# A nanobody at the surface of a DUF5640 domain

The target was a DUF5640 domain-containing protein from Planococcaceae.

Target sequence: MKWMRVLPIVLLTFLLAACGDSQLNLEGEWDANGSDGVAGSFDFKNNDLLTMDFGAMKFSYEWEVKGNQLHIVDKKDGEVKRDYFYEIEQHDKENITLYELDEDGKRVEGATIKLSK

Starting nanobody, numbered sequentially like the target: QVQLVESGGGLVQAGDSLRLSCAASGLTDSIDYLGWFRQAPGREREFVASINLEDGSTYGTDSVKGRFAISRDNAKNTMYLQMNSLKPEDTAVYYCAAIEMPSLFTFKYYWGQGTQVTVSS

Predicted complex (target, then binder):
């Protein structure tokens, strides 16, 4: 009978490092602090609804992320009343800075929102 | 021009009711909320109640919750503050406000001249 050499199988597991521009996940509730000291709570819902709660005043907007930009849309009667664009800087999973963008896509000086969990 | 004129203030006894009115004119599409604020002598102006102009939802601060009710008559462009079970601590000048948020976290206020409410014990 033929002798077969049994080769040991070395299982090499490689952790694939995700090249991650898309670990960004805004979904859920955040503590929000504006650069002028106003505080609130943002809740980014998975149905594209953003609720912003400043205590005495609450706002409901639509939100969308494309790349590193957050687009926030205020609609009235199905029409865009106003919108806002932010550049997203993620420091870690629980800390994000939003930089308001002007019509030319440039950061508006001194207009930031800090989100934290 | 946004103009706000309060009326209905006066002198009342503890436990009485009073209804304030705010006649609003020149409201722009950018106005998101109307509200009532108050300022007692030697104190800072404080929030009392608000109404969302889009959906009509209301909010009142804890010290007035269950006693004060904000409402609006859209046909007359008039906001009201119904004040029930008044206490001496409610003594203040009451201000009507129109509120917009021109950018996120930036609020702009338009104020009336105020109406005095005095509650004696």
């Amino acid at each position: 009978m033929k002798w077969m050499r049994v080769l040991p199988i070395v299982l090499l597991t490689f952790l694939l490092a995700a090249c991650g521009d898309s670990q960004l996940n805004l979904e859920g509730e955040w503590d929000a602090n504006g650069s002028d000291g106003v505080a609130g709570s943002f809740d980014f819902k998975n149905n594209d609804l953003l609720t912003m709660d400043f205590g005495a005043m609450k706002f409901s907007y639509e939100w969308e992320v494309k790349g590193n930009q957050l687009h926030i849309v205020d609609k009235k009667d199905g029409e865009v009343k106003r919108d806002y664009f932010y550049e997203i800087e993620q420091h870690d999973k629980e800390n994000i800075t939003l930089y308001e963008l002007d019509e030319d896509g440039k950061r508006v000086e001194g207009a930031t929102i800090k989100l934290s969990k | 021009q946004v103009q706000l004129v309060e009326s209905g203030g006066g002198l009342v006894q503890a436990g009485d009711s009073l209804r304030l009115s705010c006649a609003a004119s020149g409201l722009t599409d950018s106005i998101d909320y109307l509200g009532w604020f108050r300022q007692a002598p030697g104190r800072e102006r404080e929030f009392v109640a608000s109404i969302n102009l889009e959906d009509g939802s209301t909010y009142g601060t804890d010290s007035v919750k269950g006693r004060f009710a904000i409402s609006r008559d859209n046909a007359k462009n008039t906001m009201y503050l119904q004040m029930n079970s008044l206490k001496p601590e409610d003594t203040a000048v009451y201000y009507c406000a129109a509120i917009e948020m021109p950018s996120l976290f930036t609020f702009k206020y338009y104020w009336g001249q105020g109406t005095q409410v005095t509650v004696s014990s």

All structures were modelled, and every judgment of binding is a prediction drawn from those models rather than a measurement.

## CDR1 and the tip of CDR3

Y33W/S103A was likely detrimental to binding relative to the starting design, which served as the reference. In CDR1, W33 kept the tyrosine's packing on target M57 and F59 and its hydrogen bond to the backbone of target K58, and added packing on K58. In CDR3, A103 lost the serine's faint contact with target E100, while binder Y59 no longer rested on target G55. Neither mutation could be blamed individually.

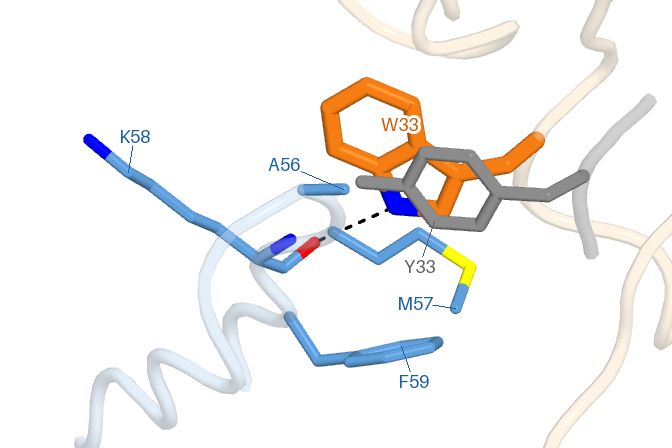
Y33W beside target M57, K58 and F59, with the old side chain gray, the new one orange and target residues blue. Only one of the repeated predictions is pictured each time, with dashes for its possible hydrogen bonds; a bond that most other predictions lack is treated as absent in the text.

The predicted verdict on L104Y was a loss. This CDR3 leucine had nestled among target M52, Y61, I72, Y84, Y86 and I113. Tyrosine gave up packing on the last two, though it made a backbone hydrogen bond with Y86. Neighboring binder F105 left target A32, N33 and G34 and met Y86, suggesting that the larger ring disturbed the loop's seating.

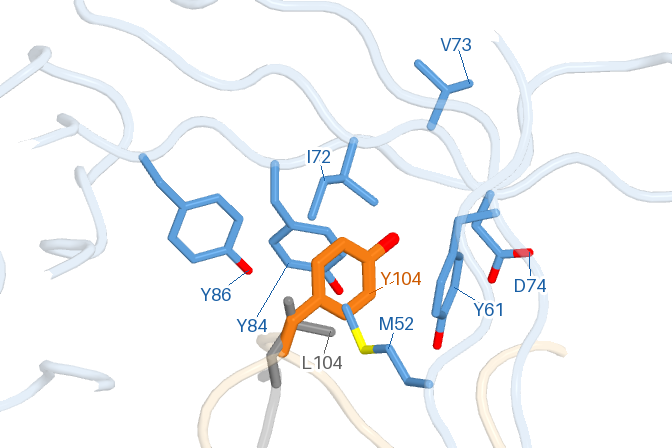
L104Y among target M52, Y61, I72, Y84 and Y86.

L104P/F105G seemed to leave predicted affinity where it was. Proline retained target M52, Y84 and Y86, but glycine surrendered the phenylalanine's broad contact with target A32, N33, G34, V38, A39, F42, F54 and I113. So much packing vanished without a clear penalty that the ring at 105 may have been dispensable.

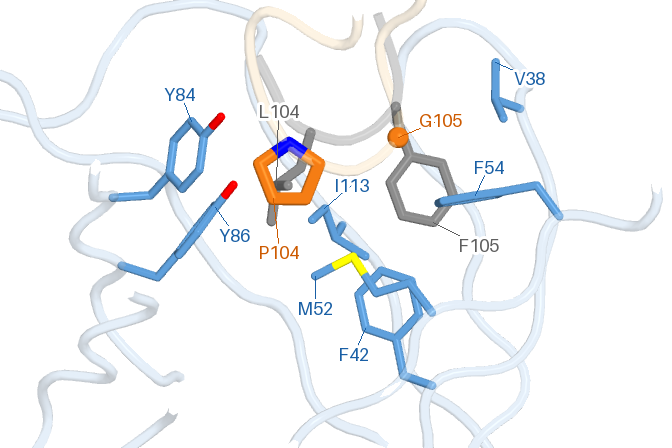
L104P/F105G near target V38, F42, M52, F54, Y84 and Y86.

M101Y/F105L was expected to bind less well than the reference. In CDR3, Y101 kept the methionine's contacts with target F54, F59 and Y61, adding target M52 and a backbone hydrogen bond with target Y84. L105 held most of the phenylalanine's patch, apart from target A32 and A39. These contacts did not readily explain the decline.

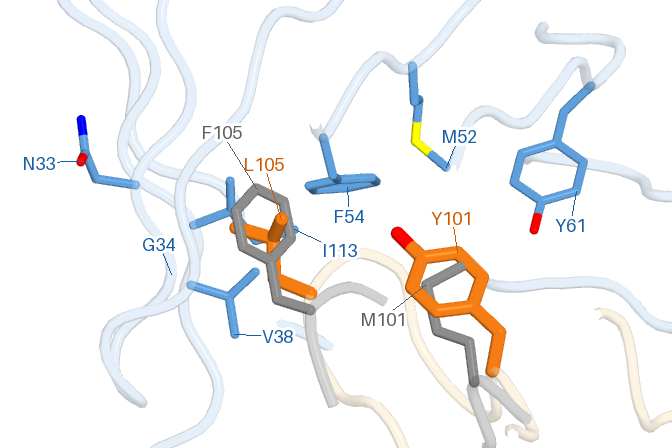
M101Y/F105L with target G34, V38, M52, F54 and Y61.

## The CDR2 edge

For Y59S, the computed verdict was neutral. The CDR2 tyrosine had lain against target G55 and A56, whereas serine only grazed them and target K58. The ring apparently contributed little.

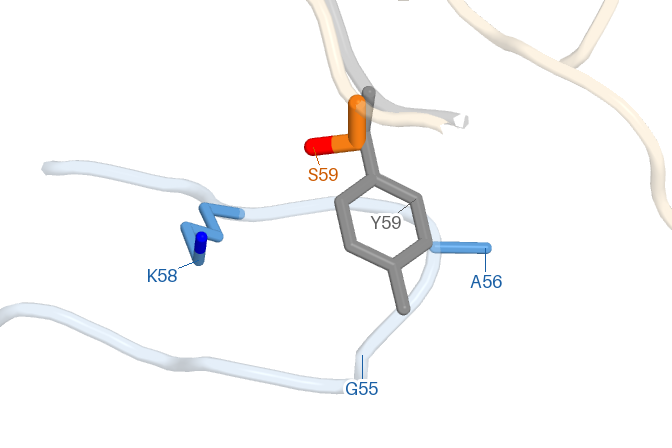
Y59S beside target G55, A56 and K58.

N52H also appeared to leave modelled affinity about the same. This CDR2 asparagine had merely brushed target K58, and histidine found no lasting partner, as might be expected of a peripheral position.

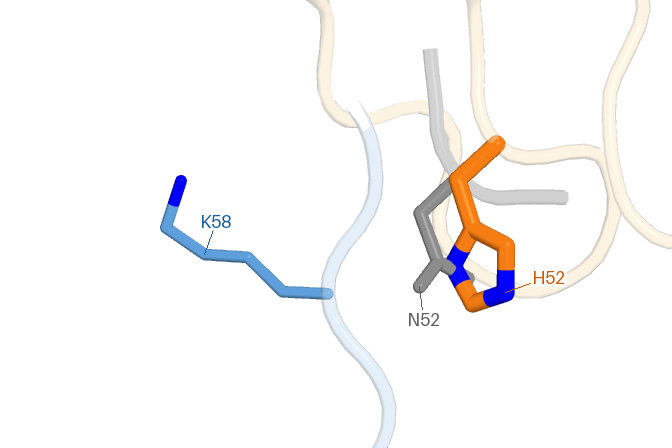
N52H near target K58.

## The hydrophobic face and its charged rim

Y33F/L104W was predicted to be strongly detrimental. F33 still lay on target M57 and F59 and added K58, but without a hydroxyl it lost the hydrogen bond to the K58 backbone. W104 abandoned target M52, Y61, I72 and I113, lying instead on target Y84, Y86 and E100 and hydrogen-bonding to that glutamate. The indole was probably too large for the leucine's pocket, although either mutation could have contributed.

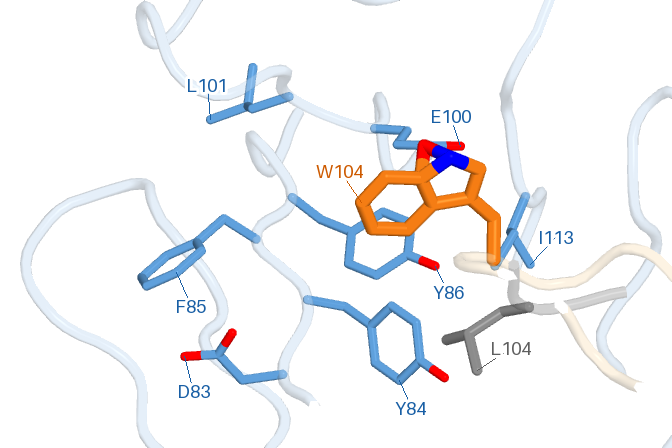
L104W beside target Y84, Y86, E100 and I113.

The prediction for I99R/Y109I was a large loss. In CDR3, I99 had rested on target M57, which Y109 touched lightly. The variant could not be placed on the target with confidence, so its contacts were unknown. A charge beside the nonpolar methionine was one plausible cause.

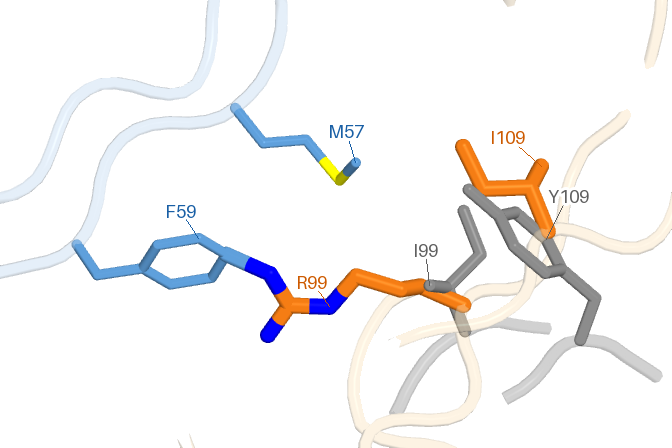
I99R/Y109I with target M57 and F59.

S103R/L104I appeared to raise predicted affinity, and the variant became the reference. Arginine formed a salt bridge with target E100, which serine had scarcely reached. Isoleucine kept target M52, Y84, Y86 and I113, exchanging Y61 and I72 for F42. Binder D29 also gained a salt bridge with target K76. Charge pairing beside a still-filled hydrophobic pocket could account for the gain, but the two mutations were not tested separately.

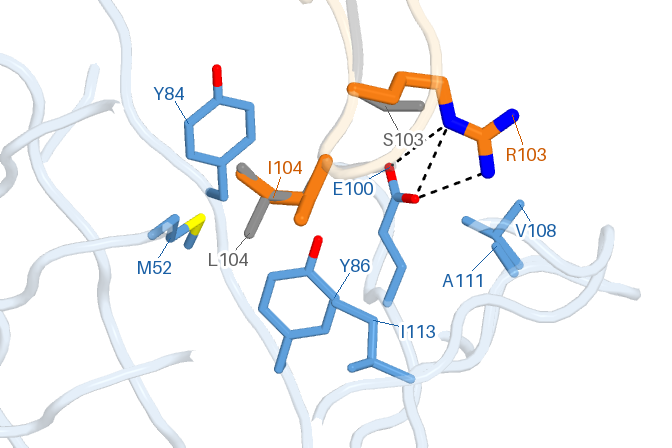
S103R/L104I among target M52, Y84, Y86, E100 and I113.

F107L/Y109W was likely far worse for binding than the new reference. In CDR3, F107 had spanned target F54, M57 and F59, but leucine reached only M57. W109 remained as marginal as the tyrosine, and binder I104 lost target F42. The missing aromatic contacts at 107 seemed the likelier cause.

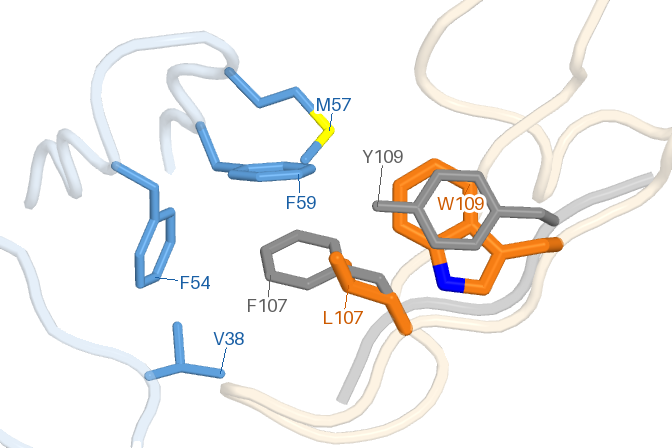
F107L/Y109W near target F54, M57 and F59.

P102L/I104A came out as a predicted loss. In CDR3, L102 made a backbone hydrogen bond with target Y84, which proline had only skimmed, but alanine retained just target M52 of the isoleucine's five partners. Binder R103 settled against target E100, while binder E54 approached the like-charged target D74. An underfilled pocket may have outweighed the additions.

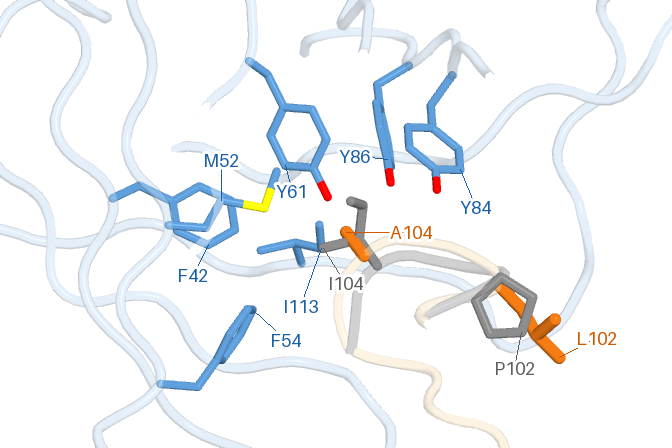
P102L/I104A with target F42, M52, Y84, Y86 and I113.

P102V/F105L seemed to leave computed affinity higher, and both mutations were carried into the reference. Valine, like proline, hardly met target Y84, and leucine covered the same target residues as phenylalanine. Binder F107 gained target V38, while the salt bridge from binder D29 to target K76 and a backbone hydrogen bond from binder M101 to target Y84 disappeared. The contacts offered no clear explanation, and F105L had earlier been part of a predicted loss alongside M101Y.

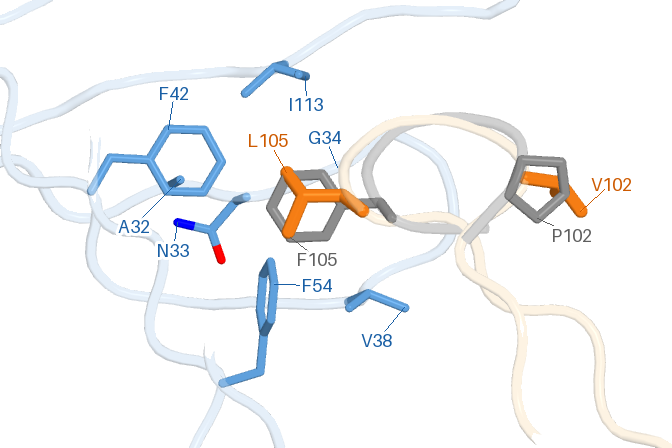
P102V/F105L beside target A32, G34, V38, F42 and F54.

## Around target K58 and D36

Y33E/Y59D was expected to weaken binding greatly. E33 kept only target M57, losing target F59 and the hydrogen bond to the target K58 backbone. D59 made only glancing contacts where tyrosine had covered target G55 and A56. Since Y59S had been tolerated, position 33 was the stronger suspect, though an acid at 59 could also have been costly.

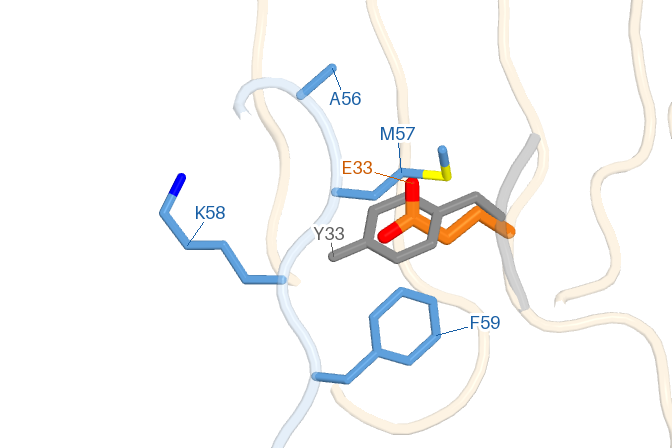
Y33E beside target M57, K58 and F59.

The modelled verdict on R103W/T106R was a loss. Tryptophan lay against target E100 but gave up the arginine's salt bridge and its contact with target A111. In CDR3, R106 packed and paired with target D36, which threonine had only approached, while binder L105 lost target A39. The new salt bridge apparently did not make up for what was lost.

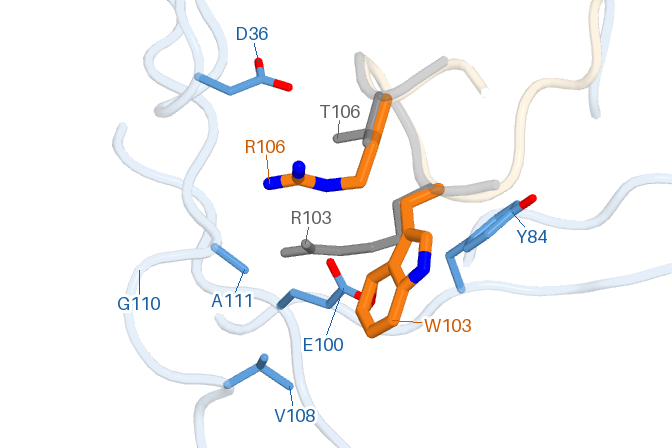
R103W/T106R near target D36, E100 and A111.

N52S appeared to leave predicted affinity unchanged. Like histidine before it, serine lost the slight contact with target K58, again suggesting that this CDR2 position mattered little.

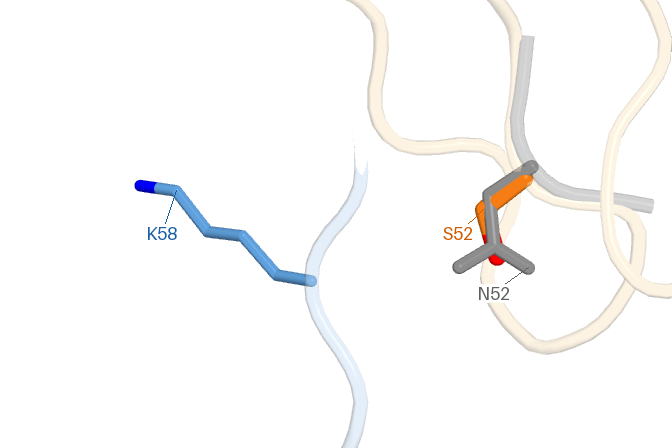
N52S near target K58.

L105A was likely beneficial for binding, and it joined the reference. Alanine retained only target V38 and F54 from the leucine's broad patch. Binder T106 gained a hydrogen bond to target D36, while binder D32 lost its salt bridge with target K81. A smaller side chain may have let the loop settle more favorably, consistent with the earlier tolerance of glycine.

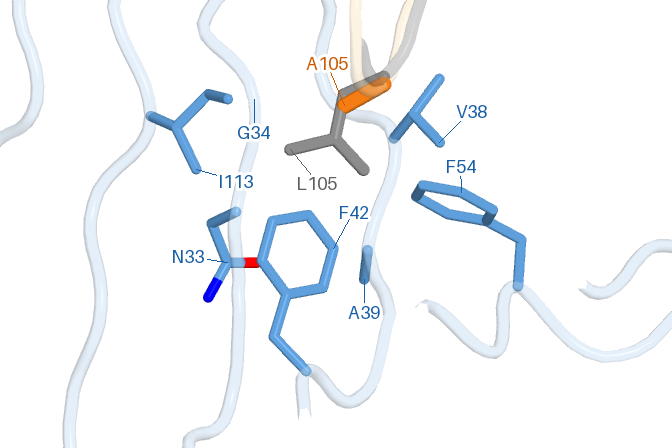
L105A among target G34, V38, A39, F42 and F54.

## The whole interface

The best design carried P102V/S103R/L104I/F105A. It was predicted to bind far better than the starting nanobody, and its interface was modelled with confidence.

Final sequence: QVQLVESGGGLVQAGDSLRLSCAASGLTDSIDYLGWFRQAPGREREFVASINLEDGSTYGTDSVKGRFAISRDNAKNTMYLQMNSLKPEDTAVYYCAAIEMVRIATFKYYWGQGTQVTVSS

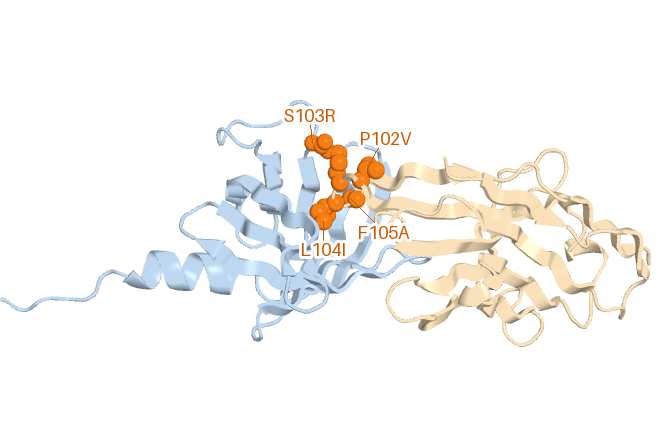
The final complex, with the target pale blue, the binder pale orange and side chains that differ from the start shown as orange spheres.

The predictions favored a CDR3 with a medium-sized aliphatic residue at 104, filling the pocket lined by target M52, Y84, Y86 and I113. Beside it they favored arginine at 103, paired with target E100, and a small alanine at 105, with T106 hydrogen-bonded to target D36. Valine at 102 was retained, although its own contribution was unresolved.

Binder Y33, I99, M101 and F107 together covered the nonpolar surface of target F54, M57, F59 and Y61. The models supported keeping these side chains, particularly the ring at 107 and the hydrogen-bonding tyrosine at 33, though each was changed only in double mutants. Binder positions 52 and 59 tolerated the uncharged replacements tried singly.

The predictions argued against bulky aromatics at 104 and, less directly, against alanine there, charges at 33 or 99, and giving up the salt bridge at 103. They favored a close fit of size and chemistry over the most extensive contact.